# Mutating a minibinder against a Streptomycetaceae cupin

The target is a cupin from Streptomycetaceae, possibly a single domain of a larger protein. The binding site spreads over strands, loops and a short helical stretch, mixing hydrophobic side chains with charged ones, including several arginines.

Target sequence: MTTTPIEAVDLFSSALHIHPDGDVRATGRRMTGGDAGAWQIATFHVESDAEVHADHWEMHPEAEEAVCCLAGGVRLFLRPVEPSEAGEPGEAESMVRLTAGTAAIVPRGRWHRLELDAPSDLMSITLRTGTRLEPRTEAG

Starting minibinder, 71 residues: SLKKQALIILDYVKKNPKASFGVVDAFENLIAEGGKEEIAKLPKKDIEKFIEFFKKNGLDDLAEIVEKLLQ

Predicted complex (target, then binder):
Amino acid sequence: MTTTPIEAVDLFSSALHIHPDGDVRATGRRMTGGDAGAWQIATFHVESDAEVHADHWEMHPEAEEAVCCLAGGVRLFLRPVEPSEAGEPGEAESMVRLTAGTAAIVPRGRWHRLELDAPSDLMSITLRTGTRLEPRTEAG
Amino acid sequence: SLKKQALIILDYVKKNPKASFGVVDAFENLIAEGGKEEIAKLPKKDIEKFIEFFKKNGLDDLAEIVEKLLQ
């Protein structure tokens, strides 16, 4: 029987999964629908709007998302929600600018997208089960 | 709908050489929700675009999943 010392995990190549039982597991860097009940911490370096699919909206239906800026700068947009015929109120488009050391908390189920101000290091913390993508049109 | 997601992701892979985290996430969720059937209905050339995209981005396991749909 051999033992292994504690080793550093490269966050830009591995995602961390925080399990309800207290375990923290590092896996290869994959942004999946997630393990049931495990929050994923994913860190990535991005150089251009294409690398953050800036022309698409993204949505996580199972949890809020913390989008953290560790270096550089990004703008996070929430897609407008139109008022419904049933009388539900809409939501206006909003934007928040993130710089190093700041984060945005995306409400559960809200469509959001990013644009870069500079090459950036970002960290996403959420439950990715059910994540969806939609192309952005100019009107929305 | 699973068909709508499949077509959105297909359009992405046709227009973008590099994978983003969001497109991979959407694809994996599509598969988890039973979307292989919708991908299998696509023209063979479109199915091959997924394979090419995933291989170019080092996502060989996802490429293998799609390759099996051509069997």
């Amino acid at each position: 029987m051999t033992t292994t010392p504690i080793e550093a995990v490269d966050l830009f190549s591995s995602a961390l999964h925080i399990h309800p039982d207290g375990d923290v597991r590092a896996t290869g860097r994959r942004m999946t629908g997630g393990d049931a009940g495990a929050w994923q911490i994913a860190t990535f370096h991005v150089e251009s709007d294409a690398e953050v699919h800036a022309d698409h909206w993204e949505m996580h239906p199972e949890a809020e998302e913390a989008v953290c800026c560790l270096a550089g700068g990004v703008r996070l947009f929430l897609r407008p929600v139109e008022p419904s015929e049933a009388g539900e109120p809409g939501e206006a488009e909003s934007m928040v600018r993130l710089t190093a050391g700041t984060a945005a908390i995306v409400p559960r189920g809200r469509w959001h997208r990013l644009e870069l101000d500079a090459p950036s290091d970002l960290m996403s913390i959420t439950l990715r089960t059910g994540t969806r993508l939609e192309p952005r049109t100019e009107a929305g | 709908s699973l068909k709508k997601q499949a077509l959105i992701i297909l359009d992405y892979v046709k227009k973008n050489p590099k994978a983003s985290f969001g497109v991979v996430d959407a694809f994996e969720n599509l598969i988890a929700e039973g979307g292989k059937e919708e991908i299998a209905k696509l023209p063979k050339k479109d199915i091959e675009k997924f394979i090419e995209f995933f291989k170019k981005n080092g996502l060989d396991d996802l490429a293998e999943i799609v390759e099996k749909l051509l069997q």

All structures and changes in binding described here come from computation, and none has been measured. Each mutant is made from and compared with the parent, the best design up to that point.

## 1. Positions 22 and 25

What happens when Gly22 goes to Asn and Asp25 to Tyr in the binder's second helix?

The pair is predicted to be neutral, and the parent stays. Asn22 hydrogen bonds to target Glu58 and rests against His53, which glycine only grazes. Tyr25 gives up a salt bridge with target Arg128 but removes a negative charge near Glu58, lies along Arg29 to Met31 and hydrogen bonds to Gln40. Gains and losses may cancel.

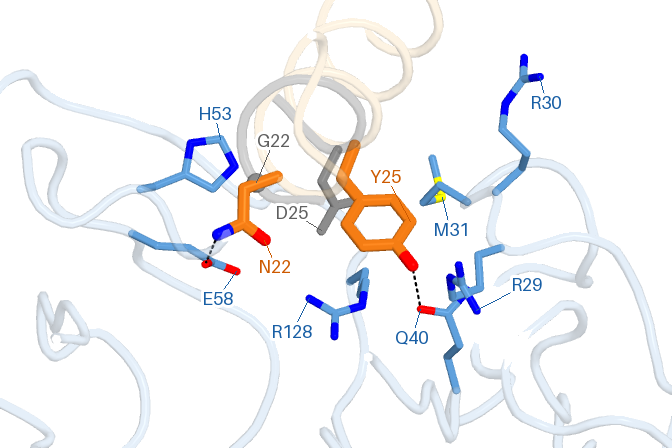
Asp25 to Tyr and Gly22 to Asn near target Gln40, Glu58 and Arg128, with old side chains gray, new ones orange and target residues blue. In every panel, a dashed line is a polar contact in that particular model; only those that persist from model to model count as bonds in the text.

## 2. Position 21

How does the binder respond to Phe21 to Gln, also in helix 2?

Computed binding goes down sharply. Phe21 lies against target Arg29, Met31 and Phe44, whereas the mutant cannot be placed reliably on the target. A smaller, polar side chain probably leaves this largely hydrophobic patch poorly covered.

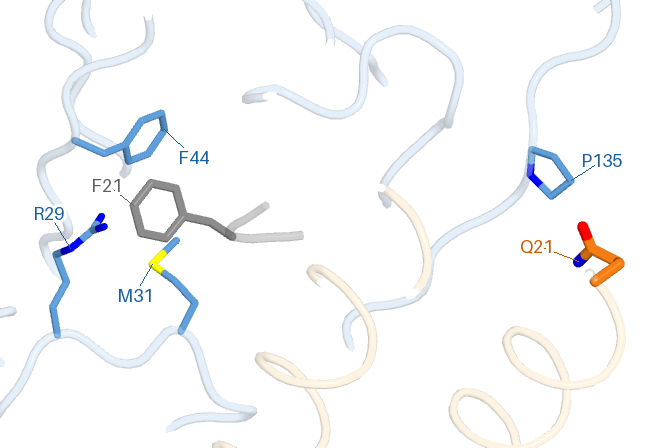
Phe21 to Gln, overlaid on the parent's pose, with target Arg29, Met31 and Phe44.

## 3. Position 61

What does Asp61 to Ala do in helix 5?

It is predicted to be deleterious. Asp61 forms a salt bridge with target Arg30, which alanine cannot make. That loss is the likely cause, though the mutant's pose is too uncertain to confirm it.

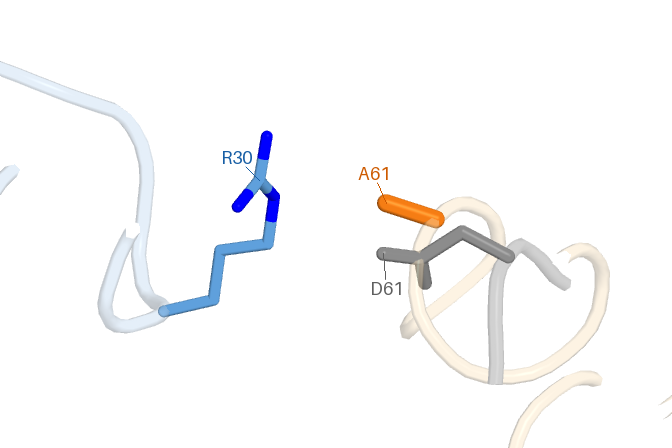
Asp61 to Ala beside target Arg30.

## 4. Positions 4 and 28

What comes of combining Lys4 to Arg in helix 1 with Glu28 to Trp in helix 2?

Computed binding is essentially unchanged, so neither is kept. Arg4 turns a glancing contact with target Glu134 into a salt bridge, while Trp28 trades a salt bridge with Arg30 for packing against Thr32 and Gly33. Binder Asp61 also switches from target Arg30 to Arg29. The interface seems to rearrange without net gain.

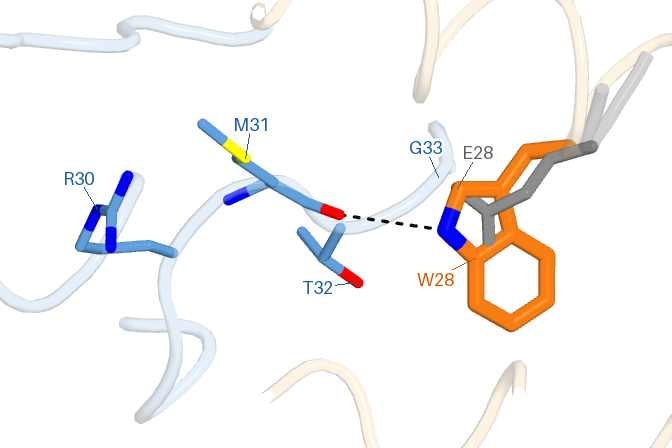
Glu28 to Trp alongside target Arg30 to Gly33.

## 5. Position 32

How does Ala32 to Leu fare, further along helix 2?

Computed binding goes up, and this mutant becomes the parent. Alanine has no lasting contact with the target, but leucine reaches Met31 and Thr32. Binder Ile31 now meets target Thr32 too, and binder Glu28 hydrogen bonds to its backbone while losing the Arg30 salt bridge. The longer hydrophobic side chain appears to settle the helix against this loop.

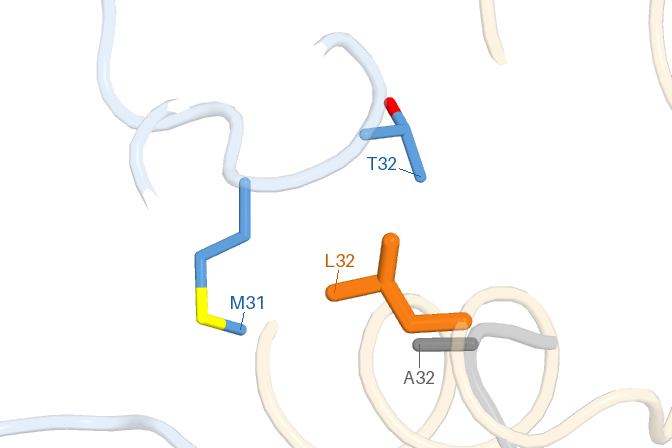
Ala32 to Leu with target Met31 and Thr32.

## 6. Position 21

With Leu32 in place, what is the effect of Phe21 to Gln?

The mutation is predicted to be strongly deleterious. The ring contacts target Arg29 and Phe44 in this parent, and without it no dependable pose emerges. The added packing at Leu32 apparently cannot compensate.

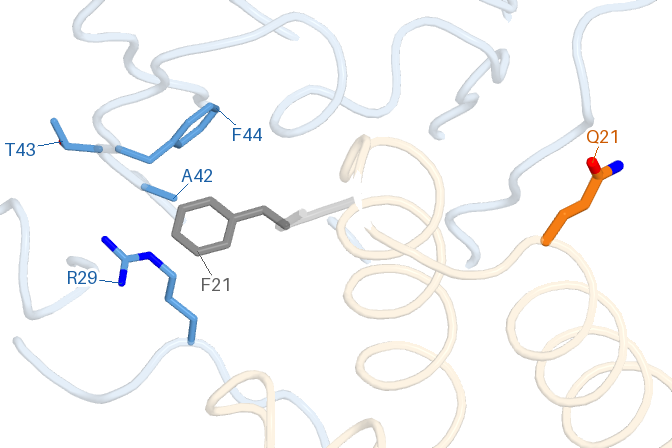
Phe21 to Gln, overlaid on the parent's pose, near target Arg29, Ala42 and Phe44.

## 7. Position 28

What follows from reversing a charge on helix 2 with Glu28 to Arg?

Computed binding falls steeply. Glu28 sits along target Arg30 to Thr32, hydrogen bonding to the Met31 backbone and to both backbone and side chain of Thr32. Arginine keeps the Met31 bond but loses those to Thr32, and binder Ala26 and Ile31 lose packing. A positive charge may also be unwelcome near target Arg30.

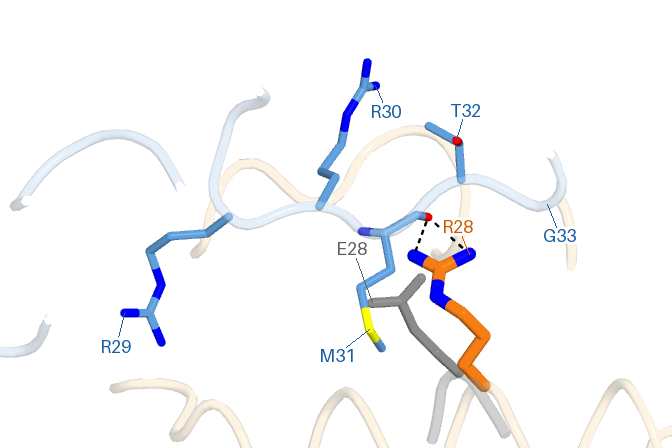
Glu28 to Arg against target Arg29 to Gly33.

## 8. Positions 5 and 29

What do Gln5 to Tyr in helix 1 and Asn29 to Ser in helix 2 do together?

They are predicted to be beneficial, and both pass into the parent. Tyr5 stays against target Arg132, with its hydrogen bond going to the backbone of Thr131 instead of Leu133. Ser29 keeps asparagine's hydrogen bonds to the target backbone at Arg128 and Gly130 and also bonds to Thr131. A short hydroxyl side chain may fit this loop more closely, but the credit cannot be divided between the mutations.

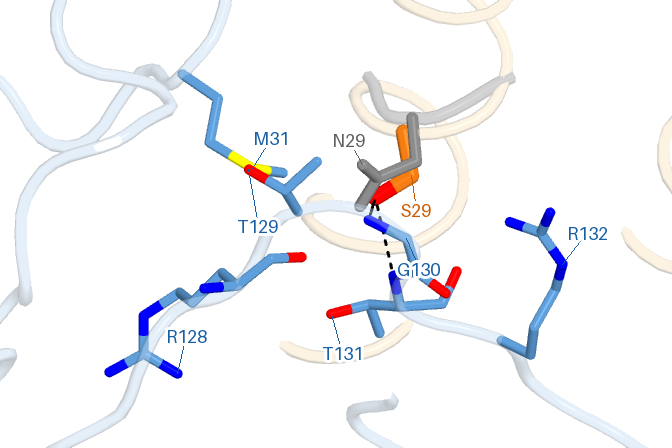
Asn29 to Ser with target Met31 and Arg128 to Arg132.

## 9. Positions 18 and 25

What if Lys18 goes to Val, in the loop before helix 2, and Asp25 to Thr?

Computed binding drops a long way, and the mutant has no reliable pose. In the parent, Lys18 pairs with target Glu51 and Asp25 with target Arg128. The uncharged replacements cannot form these salt bridges, and either loss could contribute.

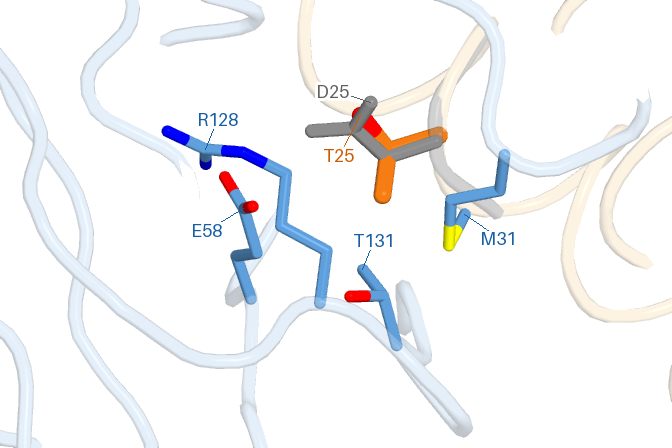
Asp25 to Thr, overlaid on the parent's pose, near target Glu58, Arg128 and Thr131.

## 10. Positions 18 and 28

How does the design respond to Lys18 to His with Glu28 to Asp?

The prediction is strongly deleterious. His18 still touches target Glu51, but without the salt bridge. Asp28 pairs with target Arg128 and gives up glutamate's hydrogen bonds to Met31 and Thr32, perhaps because it is too short. Binder Ser20 also loses its hydrogen bond to target His53, so no single cause stands out.

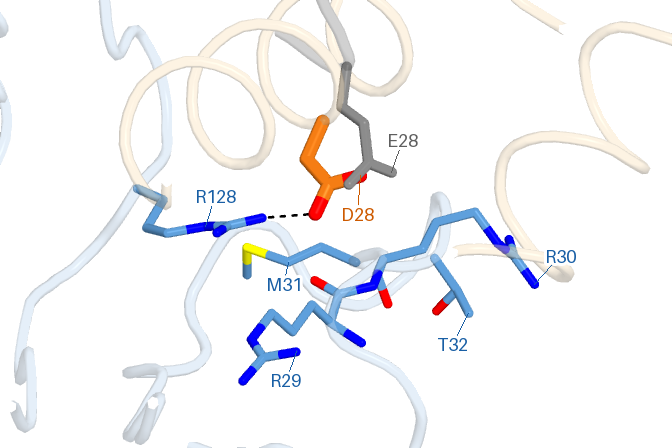
Glu28 to Asp with target Arg29 to Thr32 and Arg128.

## 11. Positions 25 and 61

Where do Asp25 to Ser and Asp61 to Tyr leave the design?

Computed binding goes far down. Ser25 offers target Arg128 a hydrogen bond in place of a salt bridge, and Tyr61 leans on target Arg29 instead of pairing with Arg30. The binder's Ser20 again loses its bond to target His53. Removing acidic partners from this arginine-rich surface is a plausible cause, consistent with Asp61 to Ala.

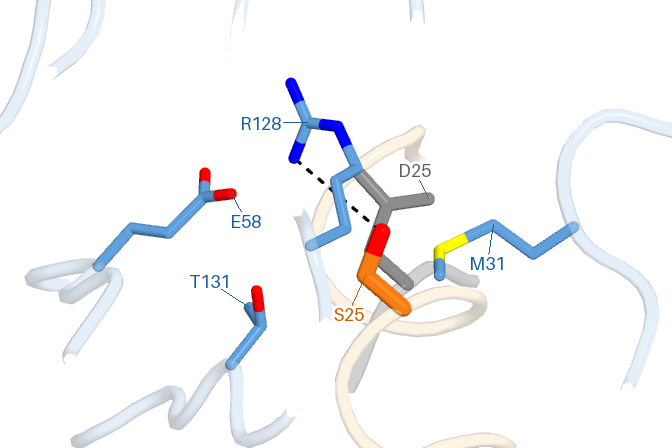
Asp25 to Ser among target Met31, Glu58, Arg128 and Thr131.

## 12. Position 20

What does Ser20 to Arg do in the loop leading into helix 2?

It is predicted to be highly deleterious. Serine nestles against target Glu51, Val52 and His53 and hydrogen bonds to His53. Arginine retains only His53, now bonding through its own backbone. The spot probably suits a small polar residue.

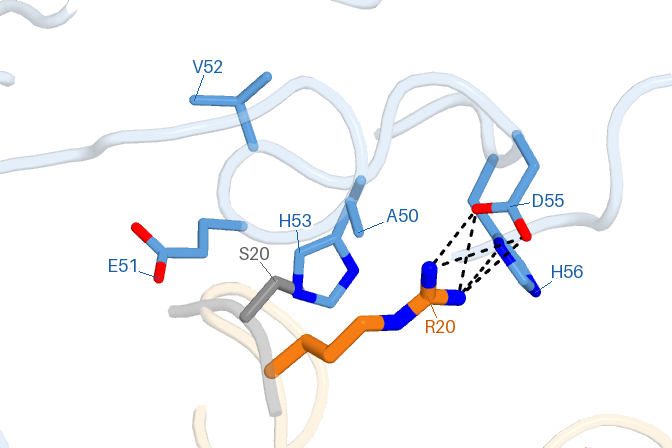
Ser20 to Arg near target Glu51, Val52 and His53.

## 13. Positions 23 and 29

How do Val23 to Met and Ser29 to Lys, both in helix 2, affect the design?

Computed binding goes down markedly. In the parent, Val23 touches target Leu133 and Ser29 bonds to the backbone of the target's Arg128 to Thr131 loop. Longer side chains may crowd these places, but without a trustworthy pose for the mutant this remains a guess.

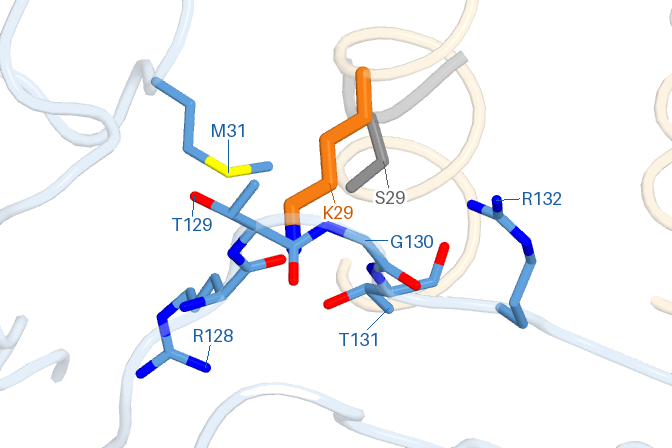
Ser29 to Lys, overlaid on the parent's pose, beside target Arg128 to Arg132.

## 14. Positions 25 and 28

What results from Asp25 to Arg together with Glu28 to Arg?

This pair is predicted to be severely deleterious, and no clear binding mode is found. It removes both the acidic partner of target Arg128 and the glutamate that bonds to Met31 and Thr32. Repulsion from the target's arginines is plausible, though Glu28 to Arg is already very costly alone.

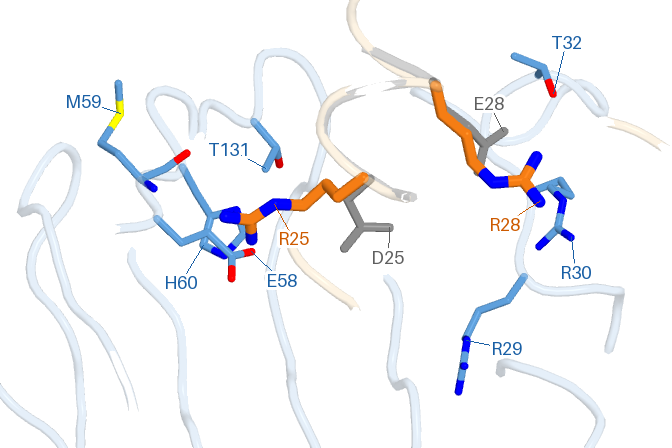
Asp25 to Arg and Glu28 to Arg, overlaid on the parent's pose, near target Arg30, Thr32 and Glu58.

## 15. Position 59

What is the effect of Leu59 to Glu, in the loop before helix 5?

There is a large fall in computed binding. Both side chains merely brush target Arg30, so direct contacts do not explain it. Elsewhere, binder Asp25 gains a salt bridge with Arg30, while binder Ser20 and Ser29 lose hydrogen bonds to target His53 and Arg128, respectively. Leucine may help hold the binder in shape.

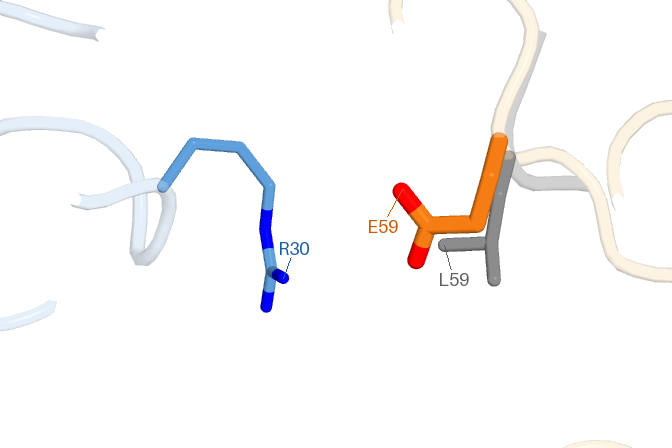
Leu59 to Glu near target Arg30.

## 16. Positions 5 and 25

How does Tyr5 to Ser fare alongside Asp25 to Asn?

The combination is predicted to be strongly deleterious. Ser5 hardly reaches target Arg132 and lacks tyrosine's bond to the Thr131 backbone. Asn25 hydrogen bonds to target Glu58 but forfeits the Arg128 salt bridge, and binder Ser20 loses its bond to target His53. Easing the repulsion from Glu58 seems insufficient to offset these losses.

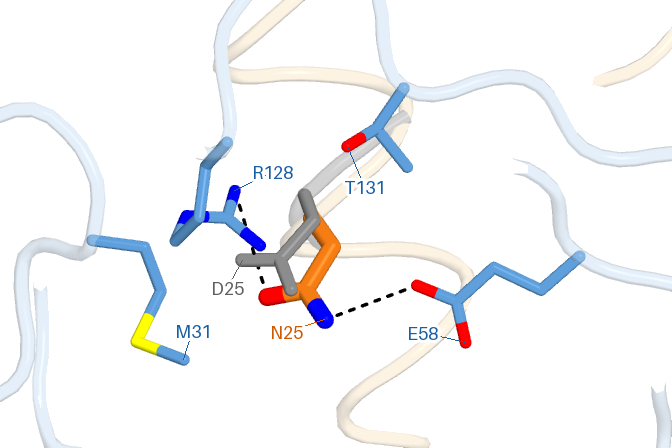
Asp25 to Asn with target Met31, Glu58, Arg128 and Thr131.

## 17. Positions 21 and 25

What happens with Phe21 to Gln and Asp25 to Trp, a turn apart on helix 2?

Computed binding goes up, and the mutant becomes the parent. Trp25 gives up the salt bridge but spreads across target Ala42, Phe44, Glu58, Arg128 and Thr131, with no like charge facing Glu58. Gln21 touches target Phe44, though no longer Arg29, and binder Leu32 now reaches target Ala36. Because Phe21 to Gln alone does so poorly in earlier parents, tryptophan probably drives the gain by supplying aromatic packing on Phe44, although it is not tested alone.

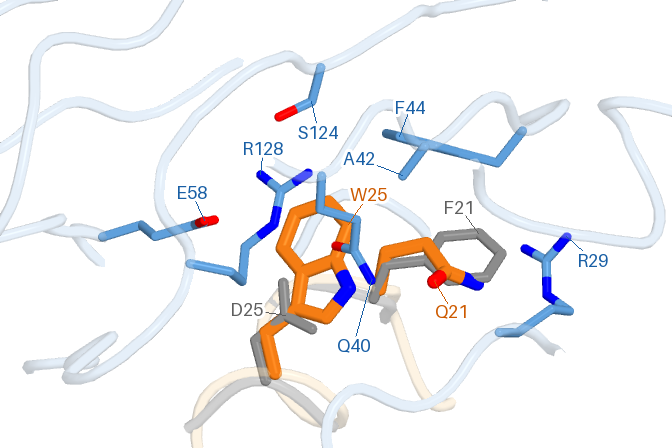
Asp25 to Trp and Phe21 to Gln with target Ala42, Phe44, Glu58 and Arg128.

## 18. Positions 18 and 32

What do Lys18 to Arg and Leu32 to Phe bring?

Computed binding declines sharply. Arg18 preserves the salt bridge with target Glu51. Phe32 keeps target Ala36 but leaves Met31 and Thr32 for Thr129, and binder Glu28 also loses Thr32. The contacts point toward a poorly fitting ring at position 32, without excluding a role for Arg18.

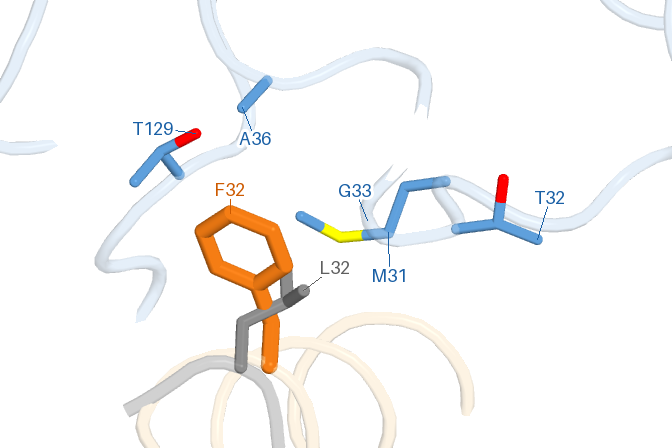
Leu32 to Phe near target Met31, Thr32, Ala36 and Thr129.

## 19. Position 25

What comes of exchanging one aromatic residue for another with Trp25 to Tyr?

The exchange is predicted to be highly deleterious, leaving the binder without a reliable pose. Tyrosine may be too small to span the target from Ala42 and Phe44 to Thr131 as tryptophan does. It is tolerated in the first mutant, but that design still has Phe21, among other differences.

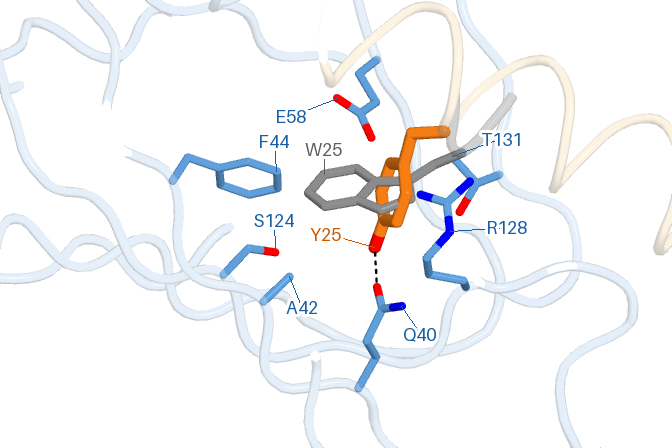
Trp25 to Tyr among target Ala42, Phe44, Glu58 and Arg128.

## The resulting design

The best design is mutant 17, which carries Gln5 to Tyr, Phe21 to Gln, Asp25 to Trp, Asn29 to Ser and Ala32 to Leu. Its computed binding is far above that of the start, and its interface is predicted with confidence.

Final sequence: SLKKYALIILDYVKKNPKASQGVVWAFESLILEGGKEEIAKLPKKDIEKFIEFFKKNGLDDLAEIVEKLLQ

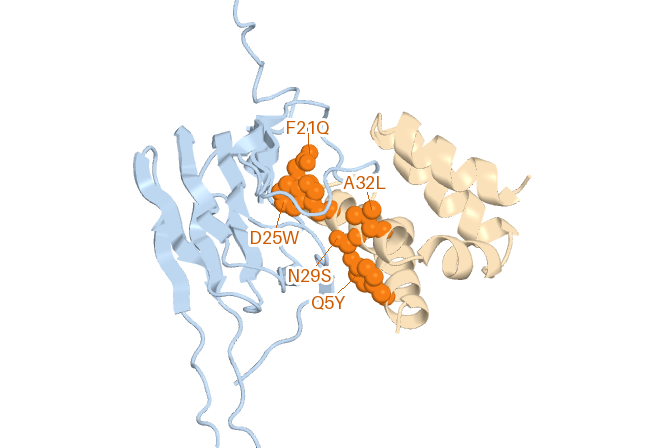
The whole final complex, with the target pale blue, the binder pale orange and side chains that differ from the start as orange spheres.

## What does this target want from a binder?

The predictions favor an interface carried by helix 2, with a large aromatic side chain against target Phe44, supplied by either Phe21 or Trp25. Along that helix they favor leucine at 32 against target Met31 and Thr32, glutamate at 28 to hydrogen bond to the same loop, and a small polar residue at 29 for the target backbone at Gly130 and Thr131. Serine serves there, in combination with Tyr5 against target Arg132. Compact hydrophobic residues at 23 and 26 cover target Leu133.

Around this core, they favor Lys18 facing target Glu51, Asp61 facing target Arg30, leucine at 59, and Ser20, whose hydrogen bond to target His53 disappears in several of the poorest mutants.

They disfavor arginine at 20 or 28, glutamate at 59, and removing Phe21 without Trp25 present. Small uncharged residues or arginine at 25, lysine at 29 and phenylalanine at 32 also look best avoided, though each is seen only alongside another mutation.